The target is an Arf-GAP domain-containing protein from Bilateria, a member of a family that regulates Arf GTPases. The binder is a helical minibinder of 84 residues.

Target sequence: FSESALEGVGNGWTVTGAKRKQEEKHLKMLREMTSLPPNRKCFDCDQRGPTYANMTVGSFVCTTCSGILRGLNPPHRVKSISMTTFTQQEIEFLQKHSNEVCKHIWLGLYDDKSSVVPDFREPQKVKEFLQEKYEKKRW

Starting binder: SRRRMRRMREQLASIIRESRDLELMRRHILIMILDIEEEMEKMEEEDEKEREQYRMMRRMLREAMRLFRTDPAGFLQRLREIAQ

In silico complex, binder last:
């Protein structure tokens, strides 16, 4: 099979089979990434078992934070790990960042200069915290 | 193709397990519906079987959402049935 037949213009059977196999490979890679200790908790609120990838910054987040991130200005692009398809480039982006790298980029000064972690049960407070982090780059 | 439905059921099961109350669960279901709509918009003509699975899940989730205010126990029960 040629590489061109795998790009969705060739034989329907060949395209479907190769596309499905790559999707399975990518899902497996995402599950492996989220099993690593830094990625087992939401980057933005520490809730266990992240279900989304934040493609704007390369982090793994929970469903609640994914919704809040969509409301930022500019909005972050978030994708469900289980329900959406990822490109190879998107997988590589997540591999290069993950929550550990994002911690150094976005929270570099947080522990030294911040006095209060928000109450994550209050969505407006969480949104304000994420605006400080991502829109104002406080840290 | 049946794999897309299984993936969506996994996401739904995760929502049911992780949501501490029905209001949070409702909000997570709304987010899931938005994700389904976004994924369907990205699909090509050749992906129609996968698109139909997403359309079916969206329909079932919307049906369950109509129960939230009048039959919250039925809302939860319907979501559990969809996730199985």
């Amino acid at each position: 099979f040629s590489e061109s037949a795998l790009e969705g213009v060739g034989n329907g059977w060949t395209v479907t089979g190769a596309k499905r196999k790559q999707e399975e490979k990518h899902l497996k890679m995402l599950r492996e990434m989220t099993s690593l200790p830094p990625n087992r908790k939401c980057f933005d609120c520490d809730q266990r078992g992240p279900t989304y990838a934040n493609m704007t910054v390369g982090s793994f987040v929970c469903t609640t934070c994914s919704g809040i991130l969509r409301g930022l200005n500019p909005p972050h692009r978030v994708k469900s790990i289980s329900m959406t398809t990822f490109t190879q480039q998107e997988i590589e982006f997540l591999q290069k960042h993950s929550n550990e790298v994002c911690k150094h980029i976005w929270l570099g000064l947080y522990d030294d200069k911040s006095s209060v972690v928000p109450d994550f049960r209050e969505p407006q407070k969480v949104k304000e915290f994420l605006q400080e982090k991502y829109e104002k780059k406080r840290w | 193709s049946r794999r897309r439905m299984r993936r969506m059921r996994e996401q739904l099961a995760s929502i049911i397990r992780e949501s501490r109350d029905l209001e949070l669960m409702r909000r997570h279901i709304l987010i899931m519906i938005l994700d389904i709509e976004e994924e369907m918009e990205k699909m090509e003509e050749e992906d129609e079987k996968e698109r139909e699975q997403y359309r079916m899940m969206r329909r079932m989730l919307r049906e369950a959402m109509r129960l939230f205010r009048t039959d919250p126990a039925g809302f939860l029960q319907r979501l559990r049935e969809i996730a199985q």

The site on the target includes helical residues such as K19, E23, T63 and R70, strand residues such as Y52 and S80, and loops around M83 and R121. All structures and changes in binding described here come from computation, not experiment. Every mutation is in the binder, and each mutant is compared with the parent sequence, meaning the best design so far.

What does R3→K + E39→L do to binding?

Prediction: Binding is expected to stay about the same, so the parent sequence is kept. On the first helix, K3 preserves the salt bridge to target E24 but no longer lies against the like-charged target R20. On the second, L39 packs against target M83 and T84, giving up glutamate's hydrogen bond to T85. Binder Y54 also loses its hydrogen bond to the target's M83 backbone. Gains and losses may cancel.

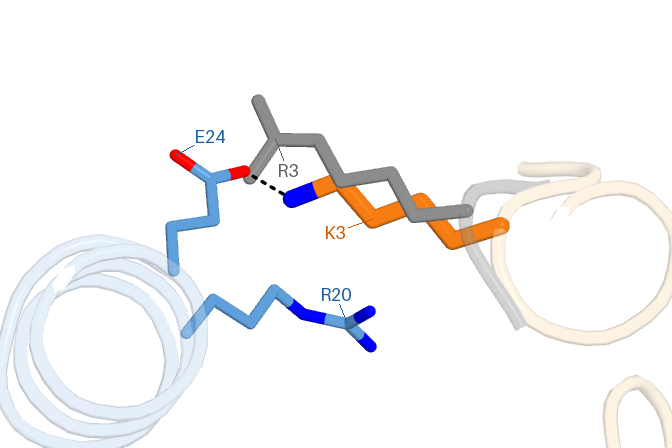
R3→K near target R20 and E24, with the old side chain gray, the new one orange and target residues blue. Only one of the repeated predictions is pictured each time, with dashes for its possible hydrogen bonds; the text follows the consensus of the predictions, so the two can differ.

How does E18→Q + R27→F + E38→F fare?

Prediction: It is far inferior by the score and is dropped. The original residues only graze the target, at Q47, P123 and R70 respectively. Q18 now hydrogen-bonds to the backbone of target R48 and G49, F27 rests on target T64, and F38 has no lasting contact. These contacts do not explain the decline.

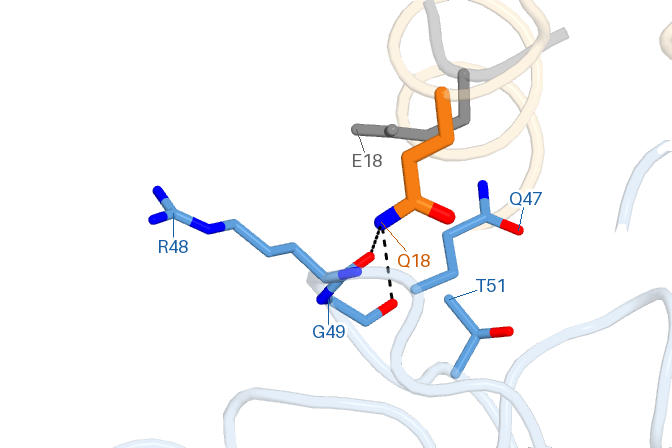
E18→Q with target Q47, R48, G49 and T51.

What follows from E38→Q + D47→K?

Prediction: The pair is predicted to impair binding severely, leaving no reliable placement of the binder. In the parent sequence, E38 brushes target R70, and D47, in a loop, forms a salt bridge with target K19. A lysine there could turn attraction into repulsion, although the lost charge at 38 may also matter.

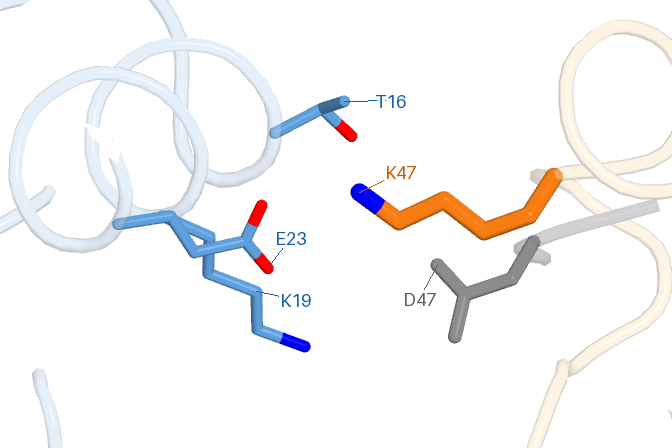
D47→K with target T16, K19 and E23.

What is the effect of R4→L + I31→V?

Prediction: Affinity is expected to be greatly reduced. Binder R4 pairs with target E23, whereas leucine cannot form a salt bridge and only skims target M83. V31 sits against target T63, as isoleucine does. The lost charge pair is the more visible cause, but the smaller side chain at 31 could contribute.

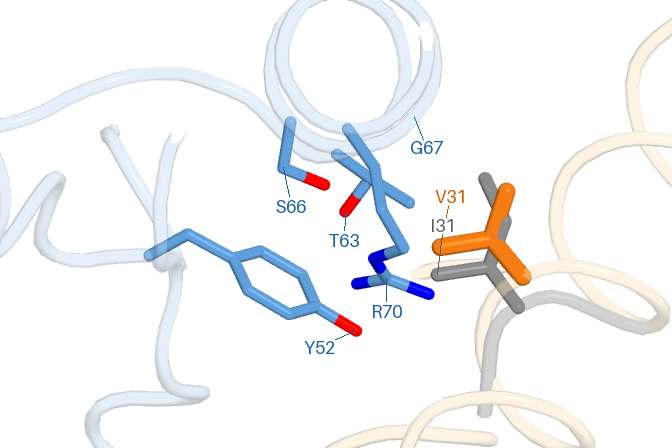
I31→V among target Y52, T63, S66, G67 and R70.

How does R3→E + I29→V compare with the parent sequence?

Prediction: The two are about level by the score, and the parent sequence stays. E3 abandons arginine's contacts with target R20 and E24, while position 29 has no consistent target contact with either side chain. The salt bridge from position 3 therefore seems dispensable, perhaps because repulsion from target R20 offsets it.

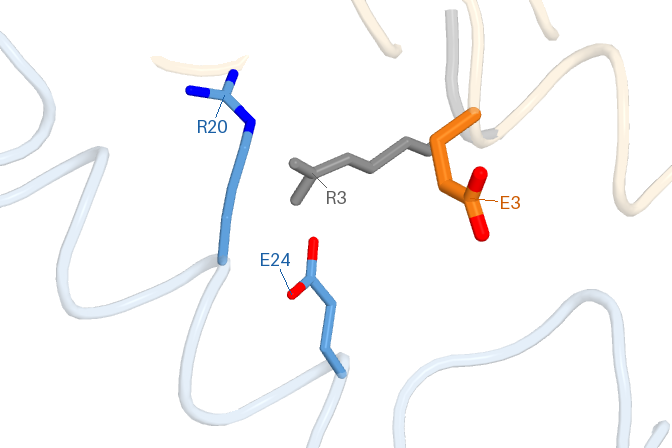
R3→E beside target R20 and E24.

What happens with D35→G + E38→Q + D47→S?

Prediction: The combination is computed to be highly unfavorable, and its position on the target is uncertain. Binder D35, on the second helix, normally hydrogen-bonds to target Y52, pairs with R70 and lies against M83. Glycine offers no side chain for this and tends to weaken helices. The mutant also removes the charges facing target R70 from position 38 and target K19 from position 47, so the blame cannot be divided.

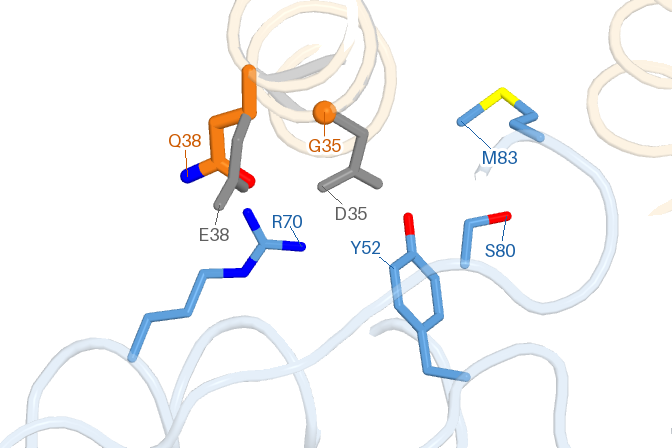
D35→G + E38→Q laid onto the parent's pose, near target Y52, R70, S80 and M83.

What comes of shortening two acids with E18→D + E39→D?

Prediction: Binding is predicted to be strongly impaired. Position 18 remains in marginal contact around target Q47. D39 only grazes target T84 and loses the hydrogen bond to T85, while binder D35 comes away from target M83. Since the L39 mutant tolerates losing that hydrogen bond, aspartate's poorer packing or lower helix propensity may matter more, at either position.

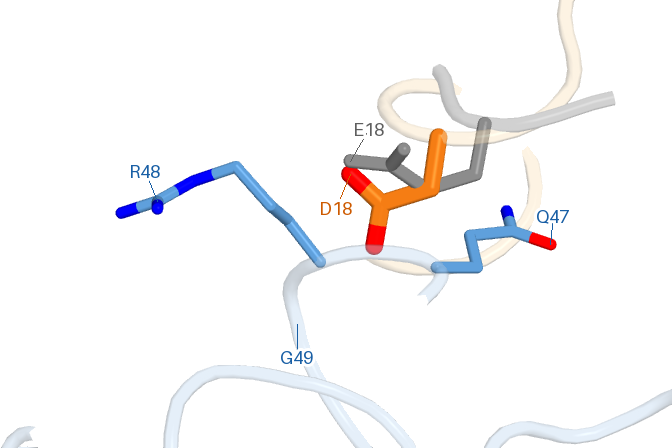
E18→D with target Q47, R48 and G49.

How does R4→S + R7→Y affect affinity?

Prediction: A large reduction is expected. Y7 lies on target L27 and S82 just as arginine does, but S4 loses the salt bridge to target E23, and binder R3 no longer packs against target R20. Both mutants that remove R4 fare badly, which suggests that its charge matters, though neither changes it alone.

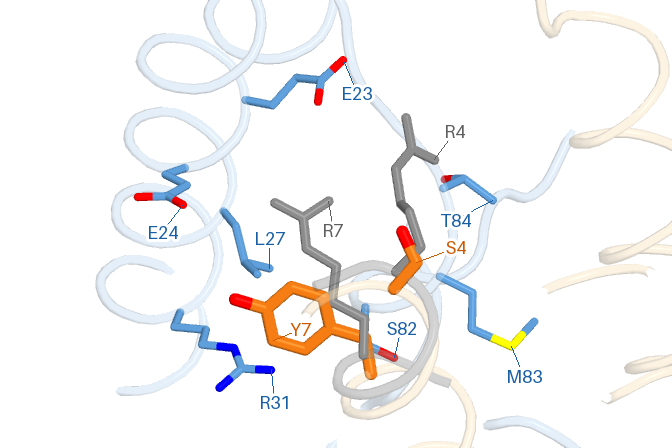
R4→S + R7→Y near target E23, L27, S82 and M83.

Where does R3→F + M8→I + E18→Q rank?

Prediction: It ranks far below the parent sequence by the score. F3 leaves target R20 and E24 for L27, I8 retains methionine's contact with target M83, and Q18 brushes target R48 instead of Q47. Position 3 has tolerated other changes, and these contacts offer no clear explanation.

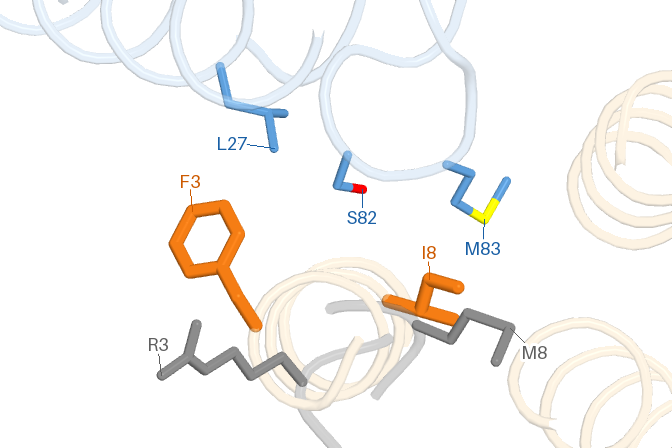
R3→F + M8→I with target L27, S82 and M83, the old binder laid onto the new pose.

What is the result of S1→D + M32→L?

Prediction: The pair is computed to be unfavorable, though less severely than the preceding mutant. D1 turns a glancing contact with target R20 into a salt bridge, and L32, like methionine, packs against target M83. However, binder K42 now approaches the like-charged target R77. That repulsion, or a poorer fit of branched leucine, may outweigh the new charge pair.

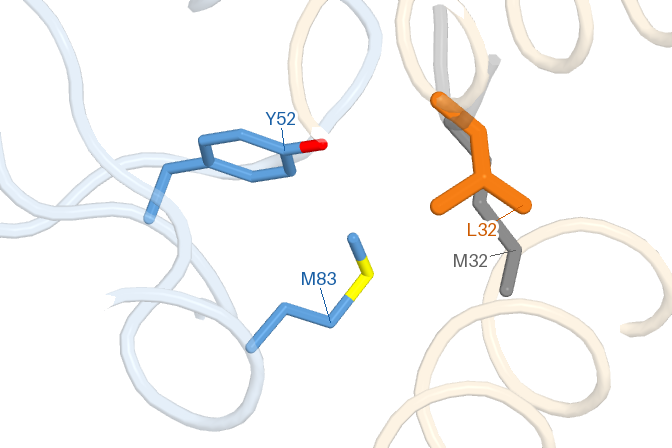
M32→L beside target Y52 and M83.

What does E10→D + E39→M + D47→Y do?

Prediction: It is predicted to impair binding greatly, and no dependable bound arrangement emerges. In the parent sequence, E10 pairs with target R31, E39 contacts target T84 and T85, and D47 pairs with target K19. All are put at risk together. Every mutant lacking D47 has lost its defined placement, but always with other mutations present.

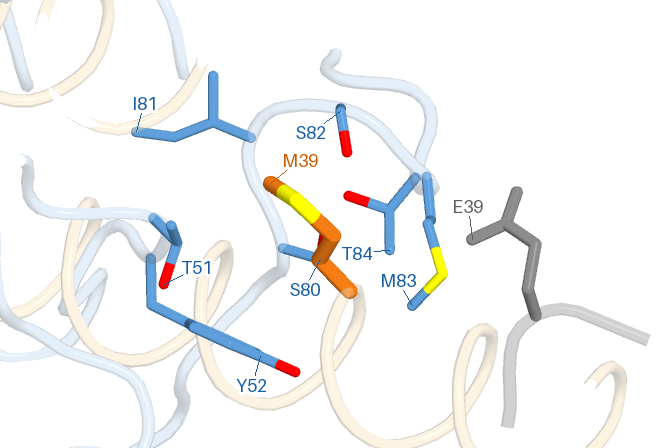
E39→M laid onto the parent's pose, with target Y52, S82, M83 and T84.

How does L34→I + D35→E + Y54→D perform?

Prediction: Affinity is expected to fall sharply, with the binder's placement unresolved. Binder L34 has no regular target contact to lose. Glutamate keeps the charge of D35 but may be too long for its arrangement with target Y52 and R70. On the third helix, aspartate is probably too short to replace Y54's hydrogen bond to the target's M83 backbone.

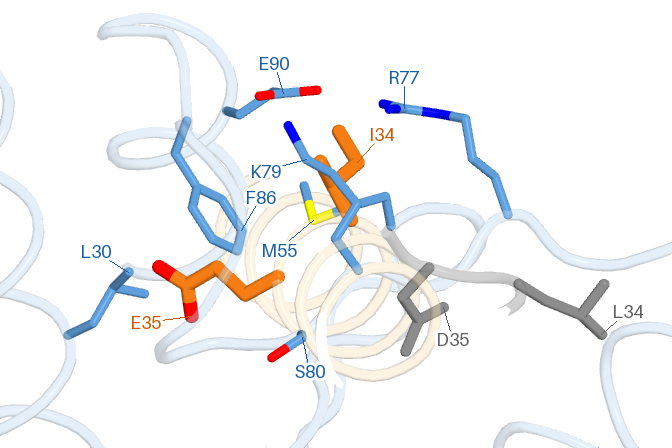
L34→I + D35→E laid onto the parent's pose, with target R77, K79, S80 and F86.

What is the outcome of E10→L + I31→L + L34→Y?

Prediction: This mutant is predicted to improve binding and becomes the parent sequence. L10 gives up the salt bridge to target R31, and binder D35 loses its packing against target M83. Meanwhile, position 31 shifts from target T63 to G67 and R70, and Y34 newly brushes R70. Leucine may fit well over the space left by glycine and along arginine's aliphatic stem, but no mutation is tested separately.

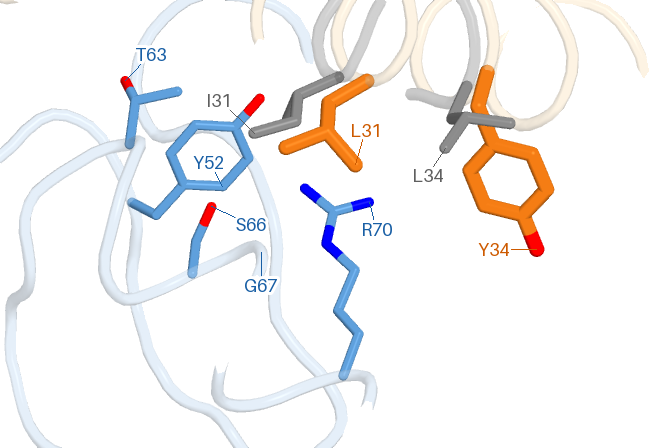
I31→L + L34→Y with target Y52, T63, G67 and R70.

What happens when I15→M + E18→L + E44→K is added?

Prediction: The set is computed to be very unfavorable, yielding no trustworthy model of the complex. In the parent sequence, I15 grazes target T63, E18 rests on target Q47, and E44 lightly touches target K19. Leucine removes a polar group at 18, and lysine at 44 could repel K19, but the cause remains uncertain.

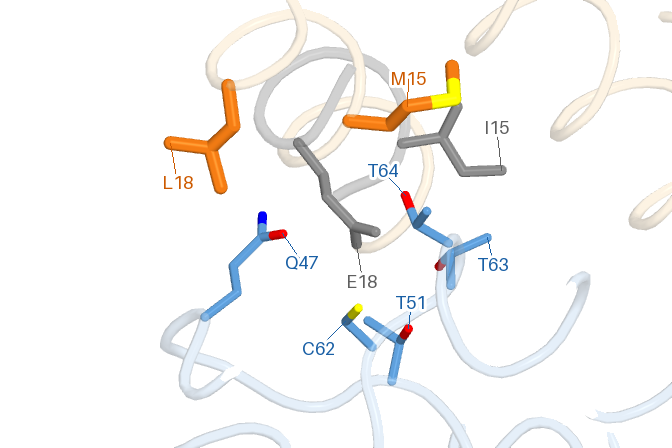
I15→M + E18→L laid onto the parent's pose, near target Q47, T51, T63 and T64.

How does I15→T + R20→W change binding?

Prediction: It is expected to enhance affinity, and both mutations pass into the parent sequence. In the loop after the first helix, binder R20 lies against target R121 and hydrogen-bonds to its backbone. W20 instead packs against both F120 and R121, plausibly gaining aromatic contact while removing a like-charge pairing. T15 still only skims target T63. Elsewhere, binder Q11 trades a hydrogen bond to target S82 for one to T63, while binder E18 and K42 gain hydrogen bonds to target T51 and the T85 backbone, respectively. The benefit may be spread across these changes.

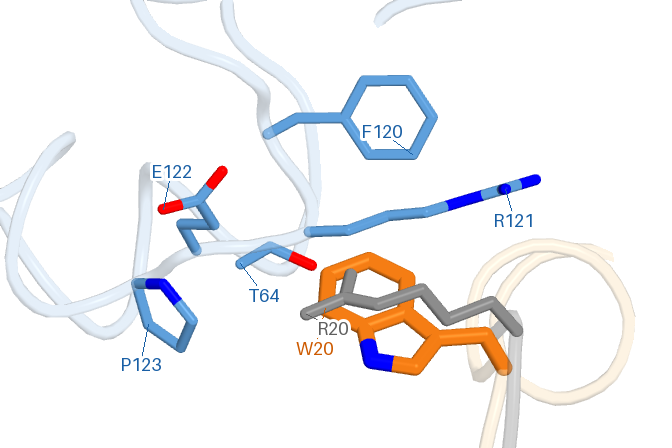
R20→W with target T64, F120, R121 and P123.

What is the consequence of R7→F + E39→S + E46→D?

Prediction: The mutant is far inferior by the score, cannot be placed with confidence, and is discarded. In the parent sequence, R7 lies along target L27 and S82 and makes a backbone hydrogen bond with S82, E39 engages target T84 and T85, and E46 pairs with target K19. The shorter side chains at 39 and 46 may fall short of their partners, and phenylalanine may fit poorly at 7.

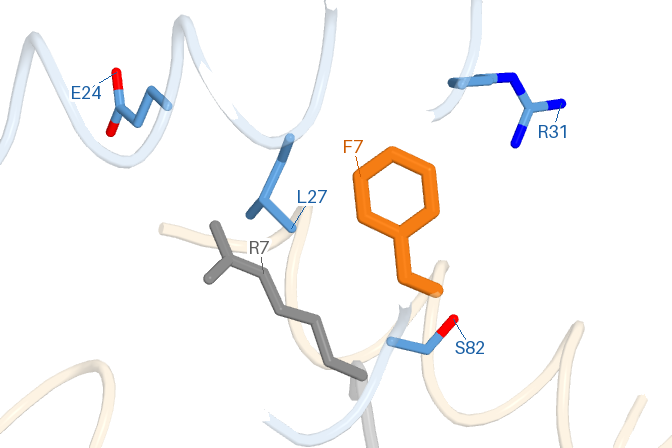
R7→F near target E24, L27, R31 and S82.

How does M8→L + L24→V + E46→D turn out?

Prediction: A large loss of affinity is expected, so the parent sequence stands. L8 still packs against target M83, but V24 loses a faint contact with target T64. D46 forfeits the salt bridge to target K19 and merely brushes T16, suggesting that reach matters as well as charge. Binder R7 and Q11 also lose their hydrogen bonds with target S82 and T63.

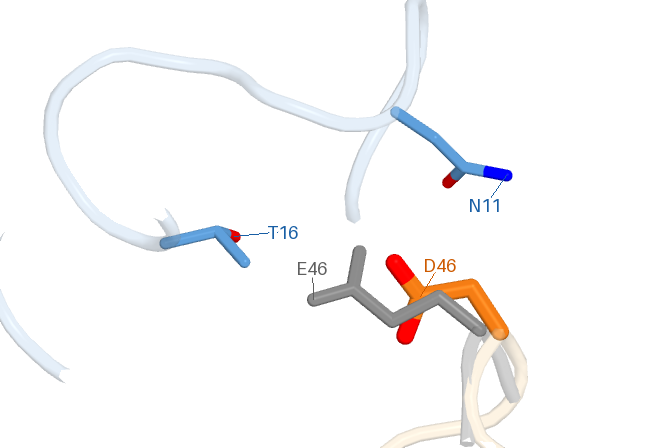
E46→D with target N11 and T16, the old binder laid onto the new pose.

The best design overall carries E10→L + I15→T + R20→W + I31→L + L34→Y. It is far superior to the start by the score, and its interface is modelled with confidence.

Final binder: SRRRMRRMRLQLASTIRESWDLELMRRHILLMIYDIEEEMEKMEEEDEKEREQYRMMRRMLREAMRLFRTDPAGFLQRLREIAQ

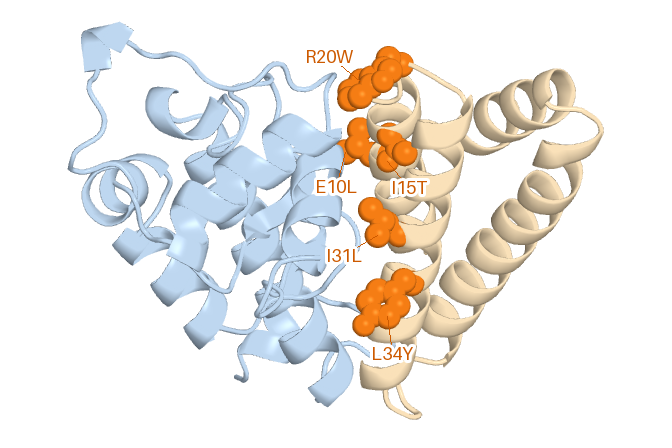
The final complex, with the target pale blue, the binder pale orange and the side chains that differ from the start as orange spheres.

The predictions favor a binder that combines close packing with well-placed charges, although grouped mutations leave individual contributions uncertain. Binder M8 and M32 cover target M83, L31 lies over target G67 and R70, and aromatic W20 meets target F120 and R121. Polar binder residues surround these contacts: Q11, E18 and H28 hydrogen-bond around target T63 and T64, D35 engages target Y52 and R70, and E39 reaches target T85. Long R7 lies along target L27 and S82, and Y54 bonds to the target's M83 backbone. Among the charges, the predictions favor basic R4 opposite target E23, and acidic E46 and D47 opposite target K19. The binder's salt bridges from positions 3 and 10 appear expendable.

The changes to avoid, by the same predictions, are removing the charge at binder position 4, placing lysine near target K19, replacing D35 or E18, and shortening E39 or E46. Even conservative replacements of the methionines at 8 and 32 appear only in mutants computed to be unfavorable.